Fitting a nanobody to a ClpA/ClpB-like protein

The site on this ClpA/ClpB-like protein from Microbacterium poses a mixed chemical problem. Its helices and loops set oily side chains among charged ones, so a binder must cover the former without stranding the latter away from water. All structures and binding effects described here are computed, not measured.

Target sequence: MESIARFRSTMTTAGRVAATEKSPVSAEHVAFALASESAAEHPVAGRVREYGDLRGWGSGDERRGLAERIGLRRRPACEPTLQREIERAAAGGDPDVRAVLRSMHRRGELVDLSEFVSASGLDLAGWLGADDD

Starting nanobody: QVQLVESGGALVQPGGSLRLSCAASGFTFPIKIFRWYRQAPGKEREWVAGMRVSTGFTSYEDSVKGRFTISRDDARNTVYLQMNSLKPEDTAVYYCNVEADRQYWGQGTQVTVSS

Folding the sequences together gives this model.
């Protein structure tokens, strides 16, 4: 119950980010949304936020924010690969954003973000957690 | 009165180079981030490059990595985009974007890559 509400909240944030650049929702938008929700000081989350800040994801247009508040703006669709991983996670029970992002990372959908994080001597995969097997 | 003035756009052949400039003036708040965007005809505007002033950290869109370099002149509040190995798909209006207390946009400068 709580985990599905968390998943929806993260995806809503990712949709707002994607809307600012008028693009489908990508794994990078989701990673930025997850990093922006963390209250704890994690070095990797800090780098993920910086990646998005440089791309203008941290600053929203105030007028566009109003449109979202009153329901005039539709949430962008997810990129096909991301959509498939979300559907797979949902079929397995309570979806987990980190598990979706780990799969997207293995599929090469987070290479640029991973390289940006690595430039500071940090590891994106470590922040997302290791696969269980 | 905040002003952003882009310059340097031109018609060039494929494989050519250009350097775009964006002069920022009239800011009363510290500039935090310089960015470049571009918009091709009939397309949505897309982010190209960004630089955080305080750290010098940069990031680039995939298709321009290794070809484009964002840089700044600390003394003049001017940001540059050095564009090398230009391709026809780089044809667009290029916009300067500056984040200080909020985001500010320039008027754009046209880059055309055509033989």

Residues are numbered sequentially along each chain, not by an antibody scheme. Each trial makes one or more replacements in the incumbent, the best design so far, which stays unless it is beaten.

What does G50L do in the binder's CDR2 loop?

Prediction: It is expected to reduce affinity sharply. Glycine only grazes target L54, and with leucine the nanobody has no reliable docked position. A side chain here may crowd the close approach to the target.

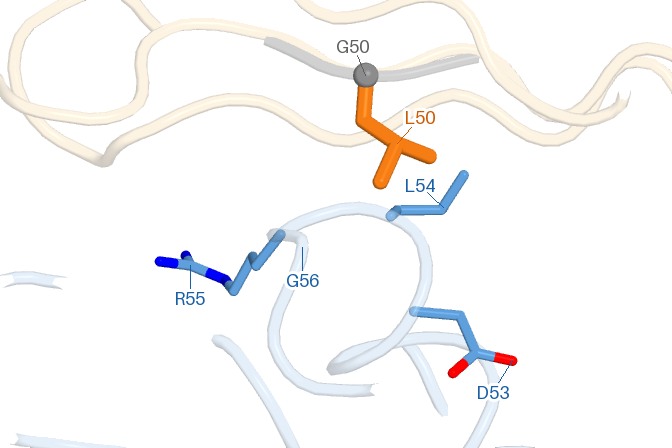
G50L overlaid on the earlier pose near target D53, L54, R55 and G56, with the old side chain gray, the new one orange and target residues blue. Only one of the repeated predictions is pictured each time, with dashes for its possible hydrogen bonds; the description keeps to bonds found in a majority of the models.

How does I33T, in CDR1, fare?

Prediction: The variant is far inferior by the score. Isoleucine rests against target D53, while the threonine version settles into no convincing complex. The smaller, more polar side chain probably loses a needed fit.

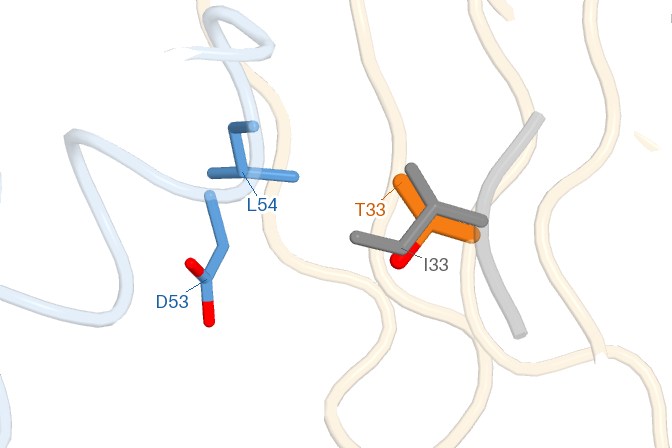
I33T beside target D53 and L54.

What follows from R35D, also in CDR1?

Prediction: Predicted binding is greatly reduced. Arginine hydrogen-bonds to the backbone of target D53 and L54 and lies against G56. Aspartate is short, negative and unable to donate those bonds, which may explain why the docking becomes uncertain.

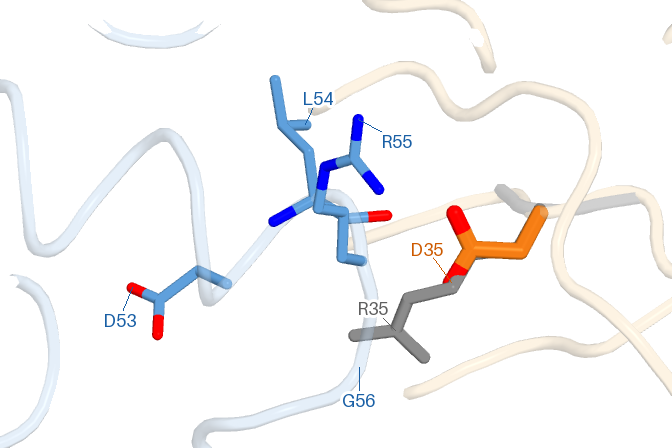
R35D overlaid on the earlier pose, with target D53, L54, R55 and G56.

What is the effect of S59V in the binder's CDR2?

Prediction: It is predicted to boost binding. Serine touches target L54 and F116; valine keeps both and adds Y51. A nonpolar side chain seems to suit this oily patch better than a hydroxyl does. S59V joins the incumbent.

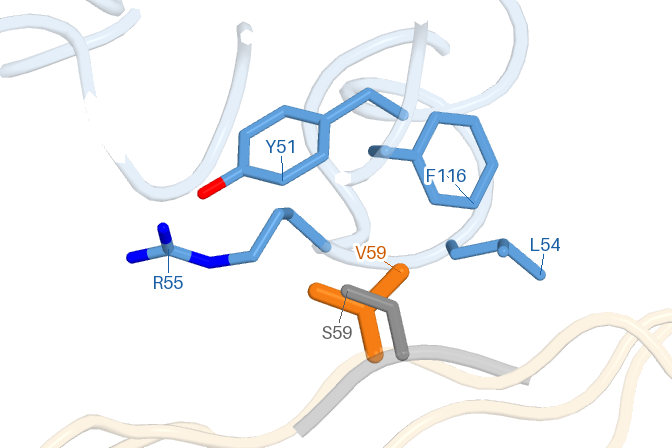
S59V among target Y51, L54, R55 and F116.

How does F57I, nearby in CDR2, compare?

Prediction: The variant is expected to be a stronger binder. In the incumbent, phenylalanine meets target R47 and F116, whereas isoleucine meets only F116. The contacts do not explain the gain, though a ring may be an awkward fit here. F57I is carried forward.

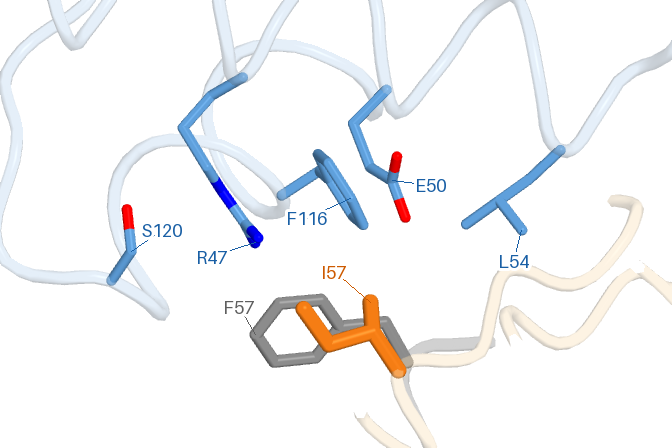
F57I with target R47, E50, L54 and F116.

What happens with I33R in CDR1?

Prediction: It is predicted to diminish binding severely. Arginine could in principle pair with target D53, which isoleucine touches, yet no dependable binding arrangement emerges. Taken with threonine, this suggests that the position needs isoleucine's shape or nonpolar character.

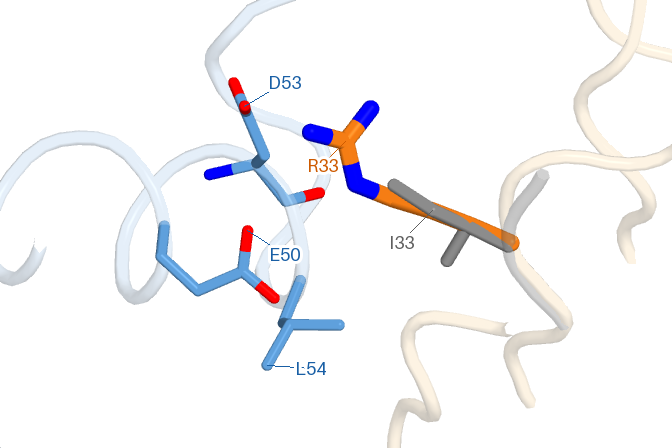
I33R overlaid on the earlier pose, near target E50, D53 and L54.

What does Q103N do in CDR3?

Prediction: Predicted binding is essentially unchanged. Glutamine brushes the target's loop residues G56 and S59, and the shorter asparagine makes no lasting contact. That light touch apparently contributes little, and Q103 stays.

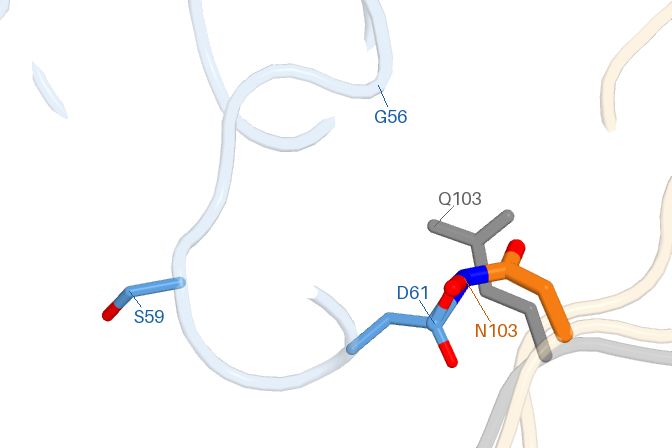
Q103N near target G56, S59 and D61.

How does the binder respond to V59F?

Prediction: The variant is about level by the score. Phenylalanine keeps target Y51 and F116 but trades L54 for D112, while binder Y37 gains a hydrogen bond to the backbone of target R55. Gains and losses may cancel, and valine remains.

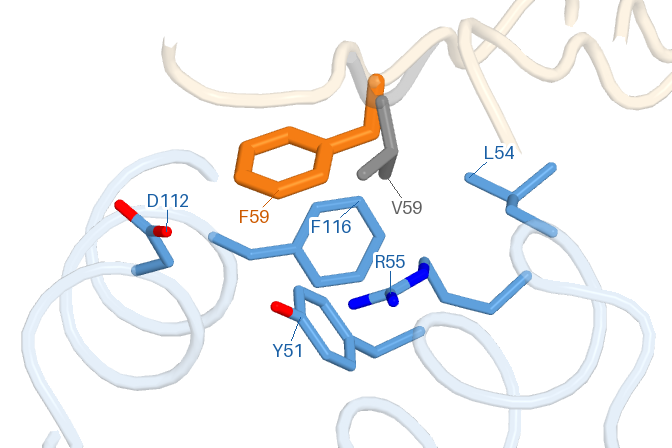
V59F among target Y51, L54, D112 and F116.

What comes of R35P in CDR1?

Prediction: The variant is expected to be a much weaker binder, and its placement is uncertain. Proline cannot supply arginine's hydrogen bonds to the backbone of target D53 and L54, and it may also distort the nanobody. Their loss is a plausible cause shared with R35D.

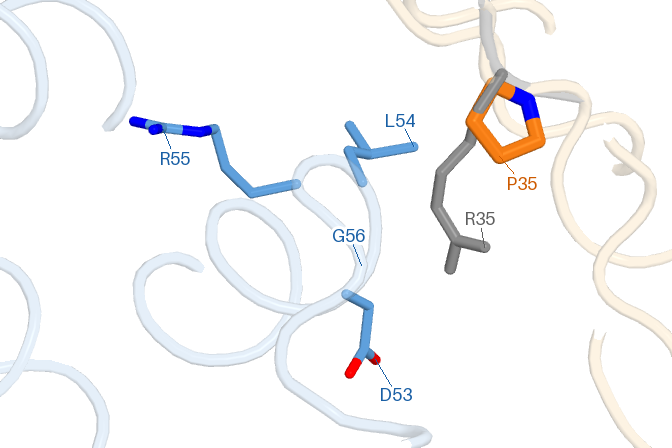
R35P overlaid on the earlier pose, with target D53, L54, R55 and G56.

How does G50V/E99I, spanning CDR2 and CDR3, perform?

Prediction: Predicted binding is sharply reduced, with no credible complex. In the incumbent, G50 skims target L54 and E99 has no persistent partner. Crowding at binder position 50 would fit the G50L result, but this trial cannot separate the two replacements.

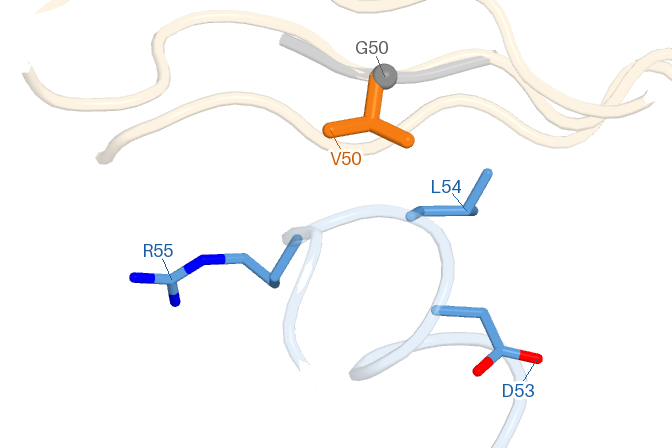
G50V overlaid on the earlier pose, beside target D53, L54 and R55.

What does I57Y/V59I do in CDR2?

Prediction: The pair is expected to reduce affinity. Tyrosine gives up target F116 for R47 and E50, while isoleucine at 59 keeps valine's partners and adds R55. The move away from F116 may be costly, although neither replacement is tested alone. The incumbent keeps I57 and V59.

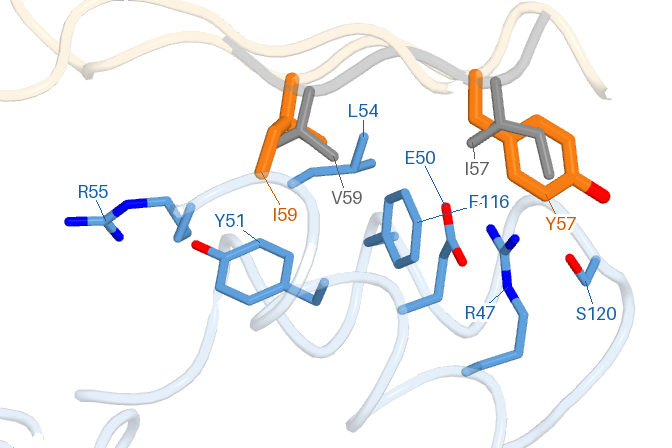
I57Y/V59I with target R47, E50, Y51, L54, R55 and F116.

What is the result of the binder replacements G50E/E99A?

Prediction: The variant is far inferior by the score and finds no trustworthy placement. Glutamate brings bulk and charge where glycine just reaches target L54, and alanine replaces a residue with no stable contact. The blame cannot be divided, but every variant with a side chain at 50 has fared badly.

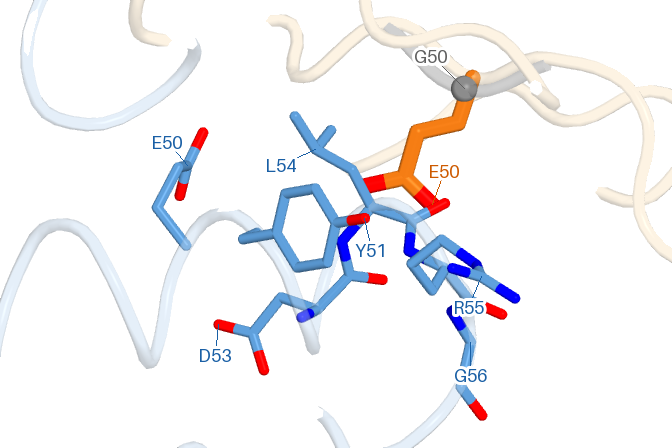
G50E overlaid on the earlier pose, near target E50, D53, L54 and R55.

How does I57L/V59L fare in CDR2?

Prediction: The pair is expected to enhance affinity. L57 holds on to target F116 and adds R47, E50 and L54, while L59 keeps Y51, L54 and F116 and adds R55. Leucine branches farther from the backbone, which may let these side chains cover the oily patch and the carbon stems of its charged neighbours. The credit is shared, and both enter the incumbent.

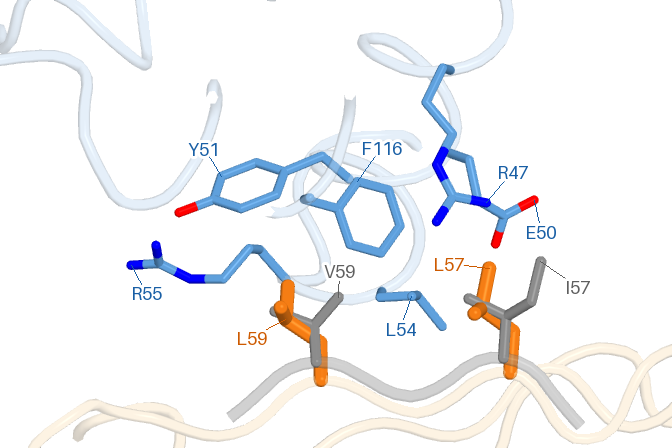
I57L/V59L against target R47, E50, Y51, L54, R55 and F116.

What does L59W do in the same loop?

Prediction: Predicted binding is about the same. Tryptophan retains target Y51 and F116 and loses L54 and R55, but it reaches E115 and hydrogen-bonds to D112. Binder K65 also gains a salt bridge to target E115. These polar additions may offset the lost packing, and leucine stays.

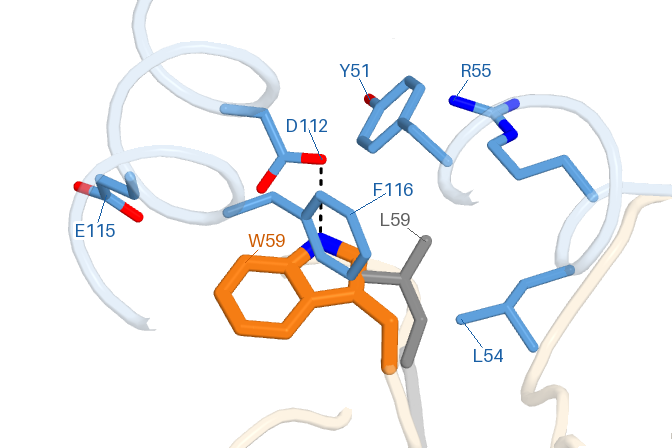
L59W with target Y51, L54, R55, D112, E115 and F116.

How does L59F compare there?

Prediction: It is predicted to diminish binding. Phenylalanine likewise keeps target Y51 and F116 and leaves L54 and R55, but it touches D112 with no means of hydrogen bonding to it. That may explain why it falls short of leucine when tryptophan does not.

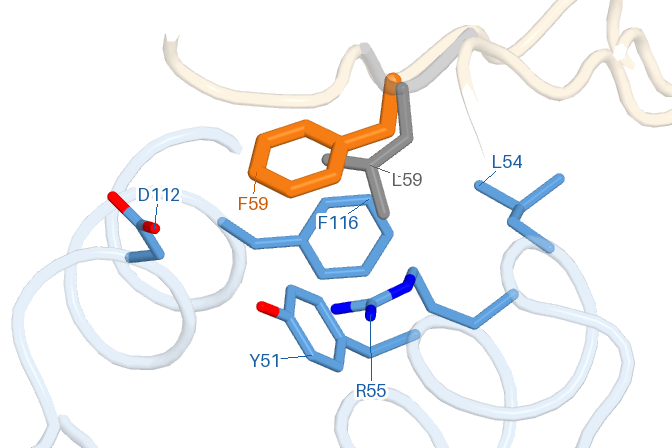
L59F among target Y51, L54, R55, D112 and F116.

The best design overall carries F57L/S59L. It is far superior to the start by the score, and its interface is modelled with confidence.

Final nanobody: QVQLVESGGALVQPGGSLRLSCAASGFTFPIKIFRWYRQAPGKEREWVAGMRVSTGLTLYEDSVKGRFTISRDDARNTVYLQMNSLKPEDTAVYYCNVEADRQYWGQGTQVTVSS

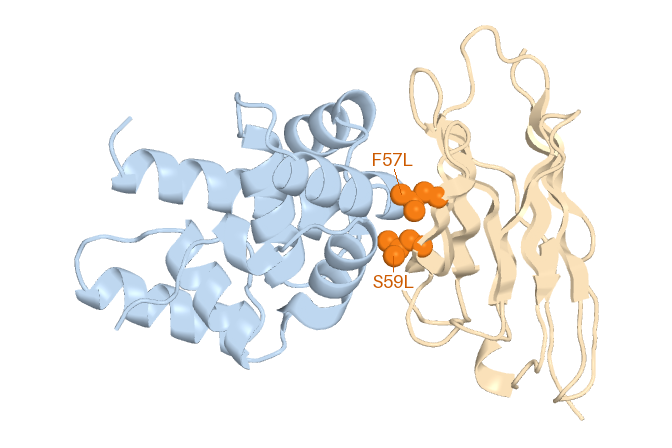
The whole final complex, with the target pale blue, the binder pale orange and the side chains that differ from the start as orange spheres.

For this target, the predictions favor nonpolar side chains at binder positions 57 and 59, best met by paired leucines covering target Y51, L54 and F116. Tryptophan is a comparable choice at 59, whereas phenylalanine there and the I57Y/V59I pair are less suitable. They also favor isoleucine at 33 against target D53, glycine at 50 where space seems tight, and arginine at 35 to bond with the backbone of target D53 and L54. Avoid polar replacements at 33, added bulk at 50 and loss of the hydrogen-bond donor at 35, while position 103 seems more forgiving.

The remaining support is modelled but untested by replacement. Binder Y37 and W47 hydrogen-bond to the target backbone, and salt bridges join binder E44 to target K22, binder R52 to target E50 and D53, and binder K65 to target D112. Overall, the predictions favor a snug nonpolar patch beside backbone hydrogen bonds, with complementary charges around them.